Client: My target is a YopX protein domain-containing protein from Bacteroidales, possibly just one domain of it: MKIESIKFKAKRLDGKGWAIGDLLHSYENGAIIVPIEGGGAFSVDPSTVCQFTGLKDCKGNELYEHDVIKNYPFIPSEIVWSEELSGYYLTYANGKIYEKPLGHYLSLGKFIAVGNKFDKEK

My starting design is a 90-residue minibinder: QSEVEKILKAFEKNPEEMSDEEKLSFLLKLFKSKEGFEEAFKKAAEIVESGNPKFNDPNLPFKERVKSLSEEERRVLFQALGDIYMNRLQ

A model of the two together, with the target as the first chain:
């Protein structure tokens, strides 16, 4: 595993979007992301922490846990970590997982990231 | 992939504007046989796990079975058919 594949993103508590970088668990039940390029440290919502999968979509966008990806013209699907299978998988809208790991589908189709589970309020 | 593009071109329509009926027609062509599509639909239905008696009635046309589903259930169905299709290309 390469060091540059060890990174996370999460929603900033100040409402200014995503922070990407090194994840620190706060002693006081918080989470902090420190961007690799510098510029400070950001308090983030720990429930929105998404790990980098180590994989990219067909346009070169880095894919994170809970990203939503689409292989045109098929229905978009969300990336999740499967505890049971120790890997990243695509999921159906009802929470069940696809048959094969994420990398299998990325090798077969031209998937593009279209969003993330935490981008919008419900 | 190139097969998907050929069939999309023949439809003369933006795939994002396709109705559920058009999506079924598109998928039927992708599976290249009624028998292949029927097998895939059966597997996809197990993933959907709908309690709707019309959807679970194998004597109804696919169009009517799909029409009975909620929007979320239809999303699951079409995701599952896509998943199954991609794995059949191996």
């Amino acid at each position: 595993m390469k060091i540059e594949s060890i990174k996370f993103k999460a929603k900033r508590l100040d409402g200014k979007g995503w922070a990407i970088g090194d994840l620190l668990h706060s002693y006081e039940n918080g989470a902090i992301i420190v961007p690799i390029e510098g510029g400070g440290a950001f308090s983030v919502d720990p429930s929105t922490v998404c790990q980098f999968t180590g994989l990219k979509d067909c346009k070169g966008n880095e894919l994170y846990e809970h990203d939503v990806i689409k292989n045109y013209p098929f229905i978009p699907s969300e990336i999740v970590w499967s505890e049971e299978l120790s890997g990243y998988y695509l999921t159906y809208a009802n929470g069940k997982i696809y048959e094969k790991p994420l990398g299998h589908y990325l090798s077969l189709g031209k998937f593009i990231a279209v969003g993330n589970k935490f981008d919008k309020e419900k | 992939q190139s097969e998907v593009e050929k069939i999309l071109k023949a439809f003369e329509k933006n795939p994002e504007e396709m109705s559920d009926e058009e999506k079924l027609s598109f998928l039927l062509k992708l599976f290249k046989s009624k028998e292949g599509f029927e097998e895939a639909f059966k597997k996809a239905a197990e993933i959907v796990e709908s309690g709707n008696p019309k959807f679970n009635d194998p004597n109804l046309p696919f169009k009517e079975r799909v029409k009975s589903l909620s929007e979320e259930e239809r999303r699951v169905l079409f995701q599952a058919l896509g998943d199954i299709y991609m794995n059949r290309l191996q």

How does it sit?

Consultant: Every structure and binding effect here is a computational prediction, not a measurement. The binder's first two helices cover the target's Tyr72–Phe74 loop, and its third reaches target Asn94 and Lys96. Its fifth runs across target Tyr92, Tyr98 and Tyr105.

Client: The first variant puts methionine in place of Gln1, glycine in place of Glu46, lysine in place of Glu49 and isoleucine in place of Val76.

Consultant: Gln1 is free, Glu46 grazes target Lys96, Glu49 forms a salt bridge with it, and Val76 meets target Tyr92–Asn94. Predicted affinity decreases. The bridge disappears and Ile76 loses Tyr92, so either could contribute.

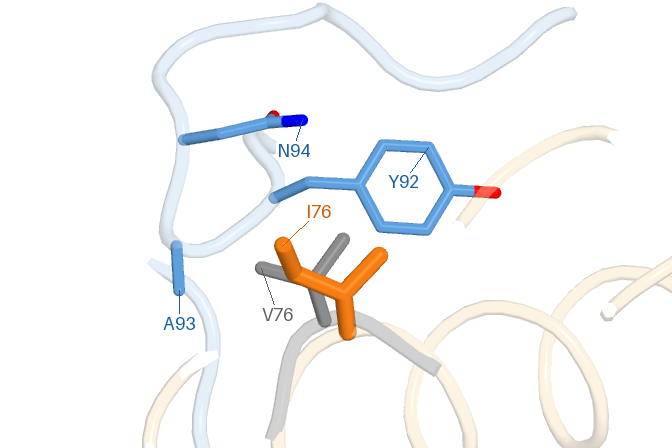
Isoleucine in place of Val76 near target Tyr92, Ala93 and Asn94, with the old side chain gray, the new orange and target residues blue. These views use one predicted model apiece and draw its polar contacts as dashes; only those that persist from model to model count as bonds in the text.

Client: What about histidine in place of Val48, phenylalanine in place of Arg75, methionine in place of Gln79 and isoleucine in place of Asp83?

Consultant: Val48 brushes target Asn94, and Arg75 meets target Ala93. Gln79 hydrogen-bonds to target Ser77 and the Pro76 and Ala93 backbones, Asp83 to target Tyr92 and Tyr105. The set is predicted to be severely damaging. No reliable pose emerges, perhaps because the greasy replacements cannot make those bonds.

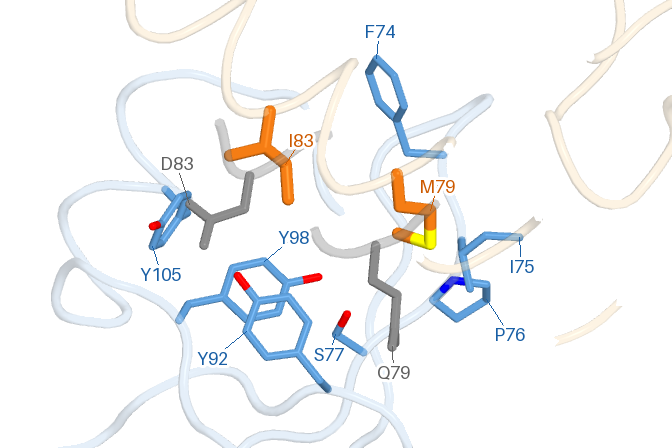
Methionine in place of Gln79 and isoleucine in place of Asp83, overlaid on the earlier pose near target Ser77, Tyr92 and Tyr105.

Client: And alanine in place of Lys23, with phenylalanine in place of Gln79, Asp83 and Gln90?

Consultant: Besides that hydrogen-bonding pair, Lys23 skims target Ile75 and Gln90 lies against target His104 and Leu108. This is expected to be a much weaker binder. Its placement is uncertain, and again lost polar bonds are a plausible cause.

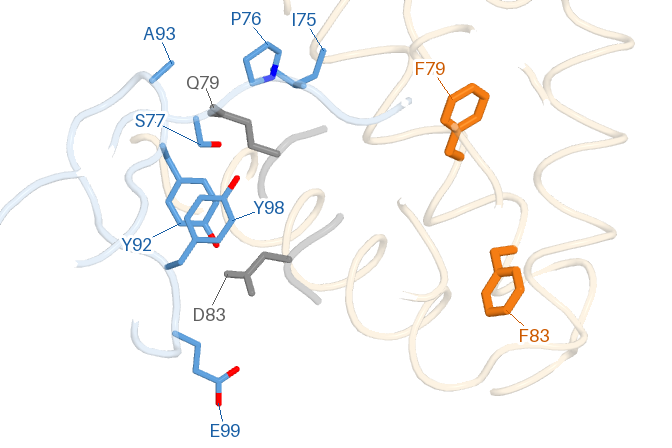
Phenylalanine in place of Gln79 and Asp83, overlaid on the earlier pose near target Ser77, Tyr92 and Tyr98.

Client: Arginine in place of Lys23, alone?

Consultant: Lys23 only skims target Ile75. Predicted affinity increases, making this the best design so far. Arg23 rests against Ile75 and hydrogen-bonds to the target's Pro73 backbone, which its longer, donor-rich side chain probably reaches more easily.

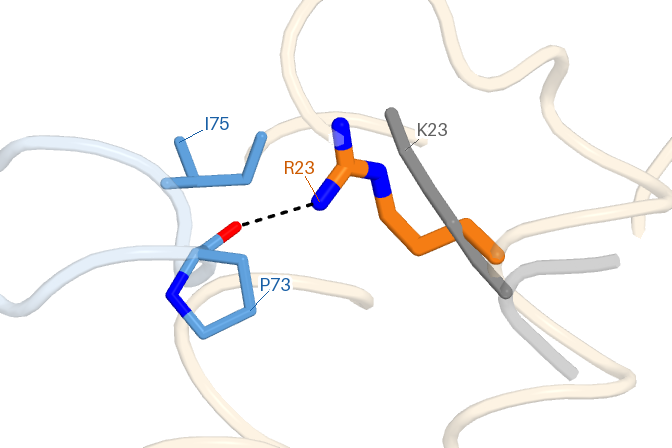
Arginine in place of Lys23, beside target Pro73 and Ile75.

Client: Next, phenylalanine in place of Leu8 and Pro15, and leucine in place of Gln79?

Consultant: Leu8 and Pro15 cover target Tyr72 and Pro73, while Gln79 makes its hydrogen bonds. Together the swaps are predicted to be damaging. Both new rings contact that loop, and Leu79 still meets target Ile75 and Tyr92, but its lack of hydrogen bonds may be the cost.

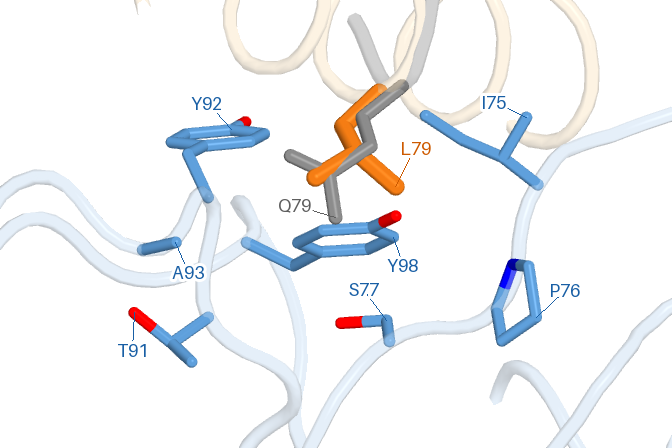
Leucine in place of Gln79, near target Ile75, Ser77 and Tyr92.

Client: How about asparagine in place of Glu16, histidine in place of Gln79, valine in place of Asp83 and lysine in place of Met86?

Consultant: Beyond the familiar pair, Glu16 bridges to target Lys70, and Met86 nestles against target Tyr105 and Phe111. A weaker binder is expected. The pose shifts and the bridge goes. His79 bonds to target Tyr98, which apparently cannot make up for the lost polar network.

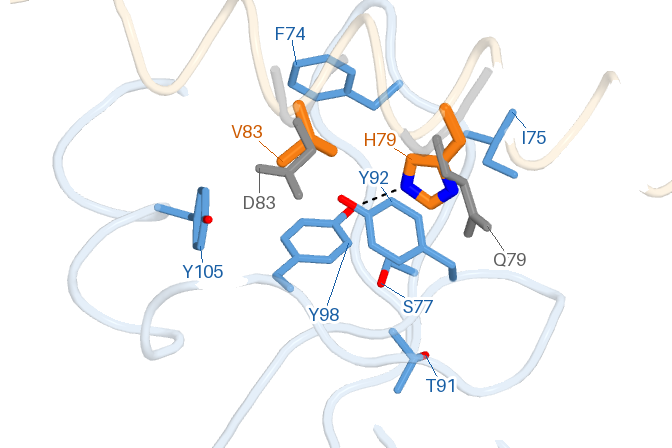
Histidine in place of Gln79 and valine in place of Asp83, near target Tyr92, Tyr98 and Tyr105.

Client: Lysine in place of Leu28?

Consultant: Leu28 stays clear of the target. The swap is predicted to be tolerated, with no real gain, so it is not kept. The lysine also stays clear, which likely explains that.

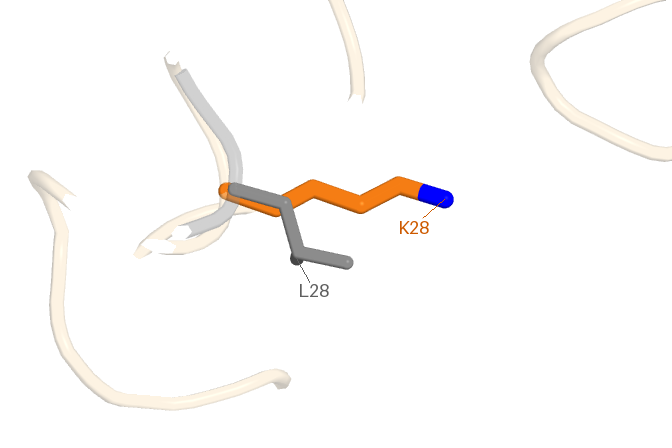
Lysine in place of Leu28, with no target residue nearby.

Client: Consider isoleucine in place of Leu27, tyrosine in place of Asn56, threonine in place of Val76 and phenylalanine in place of Tyr85.

Consultant: Leu27 grazes target Phe74, Tyr85 leans on it, Asn56 is free, and Val76 meets target Tyr92–Asn94. The combination is predicted to be advantageous and joins Arg23 in the best design so far. Ile27 and Phe85 both press on Phe74, while Thr76, valine-shaped but bearing a hydroxyl, bonds to the Asn94 backbone. Closer packing and the new bond may both help, though no swap is isolated.

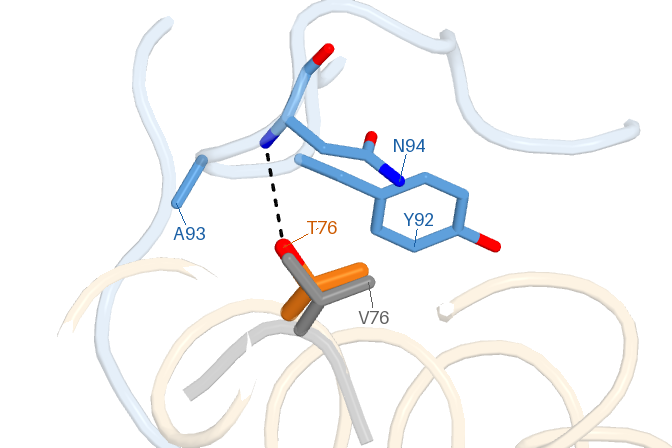
Threonine in place of Val76, beside target Tyr92, Ala93 and Asn94.

Client: Isoleucine in place of Leu8 and Glu12, threonine in place of Arg23, and arginine in place of Leu89?

Consultant: Leu8 now meets target Lys110, Glu12 bonds to target Lys59 and Lys70, Arg23 holds target Pro73, and Leu89 brushes target Leu108. Predicted affinity decreases. The isoleucines find nonpolar contacts, but the bonds from positions 12 and 23 vanish, which probably outweighs them.

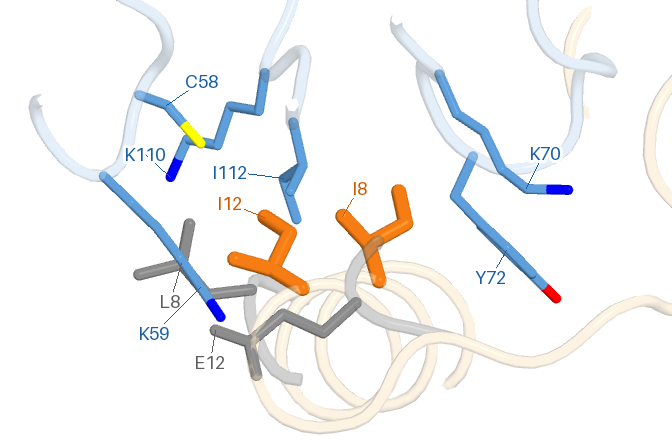
Isoleucine in place of Glu12 and Leu8, near target Lys59, Lys70, Tyr72 and Lys110.

Client: Lysine in place of Leu28, glycine in place of Lys32 and glutamate in place of Lys63?

Consultant: None of the originals engages the target. Predicted affinity is essentially unchanged, and the swaps are dropped. Their replacements stay outside the interface too.

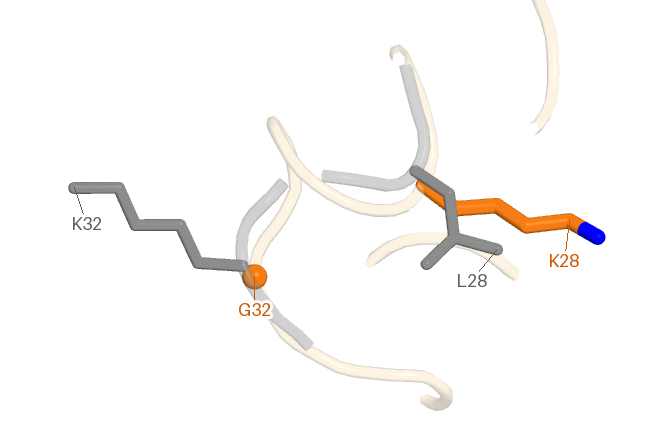
Lysine in place of Leu28 and glycine in place of Lys32, with no target residue nearby.

Client: Methionine in place of Glu12, glycine in place of Val48 and valine in place of Arg75?

Consultant: Glu12 forms a salt bridge with target Lys59, Val48 skims target Asn94, and Arg75 now lies against target Ile75. This variant is expected to bind more weakly. Val75 keeps that contact and Met12 reaches target Tyr72, but the bridge is lost again, a possible cause.

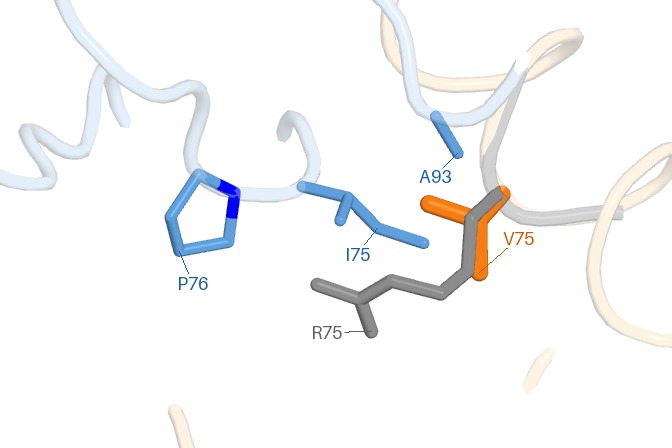
Valine in place of Arg75, near target Ile75, Pro76 and Ala93.

Client: Proline in place of Leu30?

Consultant: Leu30 covers target Pro73 and Phe74. The swap is predicted to be damaging. Proline reaches neither and, lacking a backbone amide hydrogen, may also distort the binder's second helix.

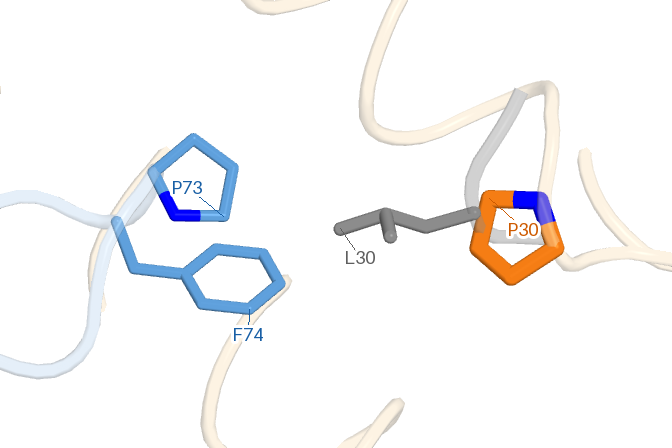
Proline in place of Leu30, near target Pro73 and Phe74.

Client: Alanine in place of Lys54?

Consultant: Lys54 sits in a loop, off the interface. Predicted affinity decreases. Alanine makes no contact either, though binder Met18 and Arg23 pack less against target Pro73. The contacts don't explain that distant effect.

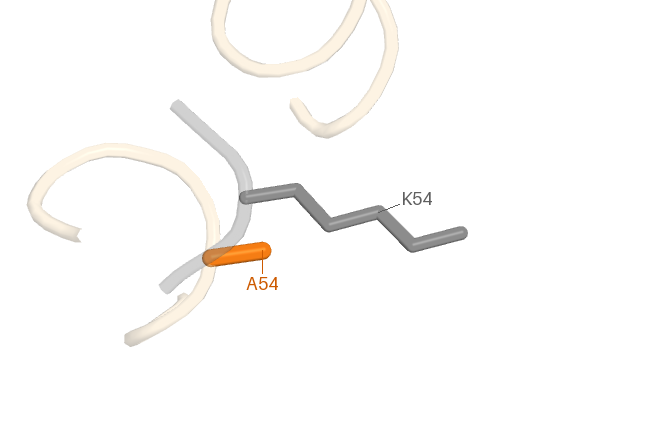
Alanine in place of Lys54, with no target residue nearby.

Client: Tryptophan in place of Phe41, glutamate in place of Lys63 and lysine in place of Arg88?

Consultant: None of these has a lasting target contact. The result is expected to be a stronger binder and becomes the best design so far. The new residues don't engage the target either, so contacts leave the gain unexplained.

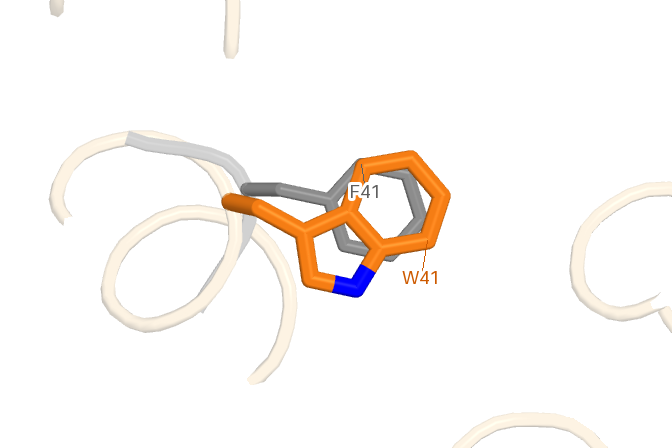
Tryptophan in place of Phe41, with no target residue nearby.

Client: Serine in place of Glu49, aspartate in place of Glu72 and histidine in place of Ala80?

Consultant: Glu49 bridges to target Lys96, Glu72 meets target Ala93 and Asn94, and Ala80 sits against target Tyr92. Predicted affinity decreases sharply. The bridge goes and the shorter Asp72 loses Asn94. His80 bonds to Tyr92, but its bulk may crowd the interface.

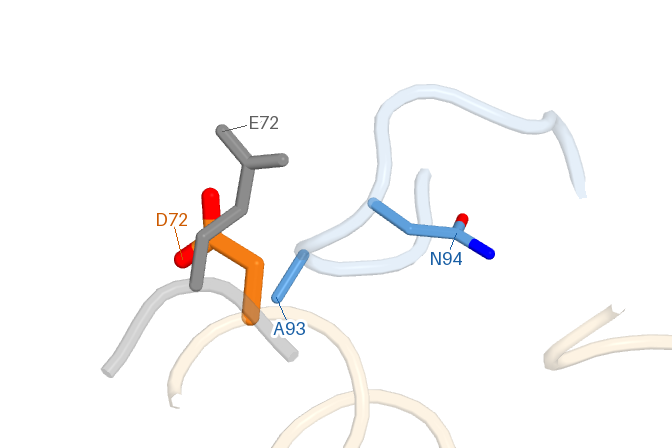
Aspartate in place of Glu72, near target Ala93 and Asn94.

Client: Arginine in place of Gln79, histidine in place of Phe85 and glutamine in place of Met86?

Consultant: Gln79 makes its hydrogen bonds, Phe85 meets target Phe74, and Met86 meets target Tyr105 and Phe111. These swaps are predicted to be heavily damaging. Arg79 forms none of those bonds, His85 leaves Phe74, and Gln86 only skims the surface. Polar and hydrophobic losses probably add up.

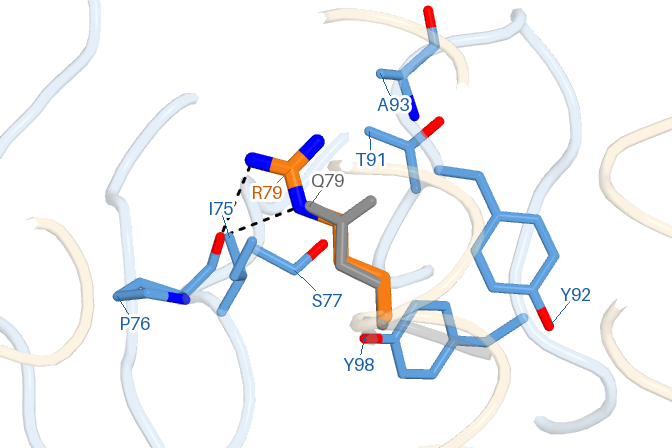
Arginine in place of Gln79, near target Ile75, Ser77, Tyr92 and Tyr98.

Client: Which design comes out best overall?

Consultant: The one carrying Arg23, Ile27, Trp41, Tyr56, Glu63, Thr76, Phe85 and Lys88, expected to be a much stronger binder than the start, with a confidently modelled interface: QSEVEKILKAFEKNPEEMSDEERLSFILKLFKSKEGFEEAWKKAAEIVESGNPKFYDPNLPFEERVKSLSEEERRTLFQALGDIFMNKLQ

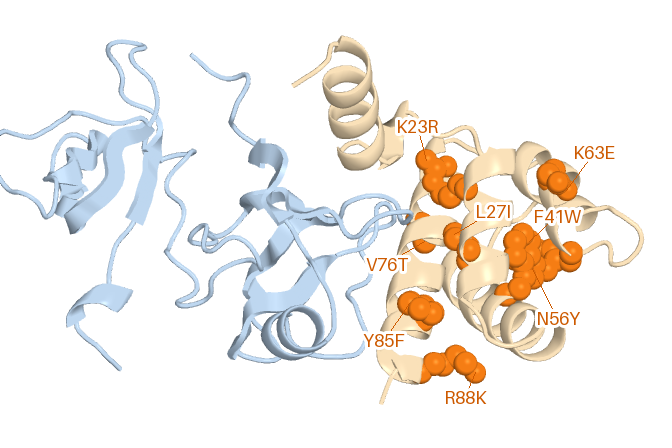
The final complex, with the target pale blue, the binder pale orange and changed side chains as orange spheres.

Client: What does this target want from a binder?

Consultant: The predictions favor hydrophobic side chains at binder positions 27, 30 and 85 around target Phe74, and at 86 against target Tyr105 and Phe111. They favor hydrogen bonders too: Arg23 and Thr76 for exposed target backbone, Gln79 for backbone and target Ser77, and Asp83 for the target's tyrosines. Glu49 suits target Lys96, Glu12 appears worth keeping, and position 80 seems best left small.

They disfavor proline at 30, greasy replacements for the hydrogen bonders and polar replacements at 85 and 86. Every variant replacing Gln79 has lower predicted affinity, though always alongside other swaps. Only Arg23, Leu30 and the unexplained Lys54 are shown to matter by single swaps, so the rest is inference from combinations.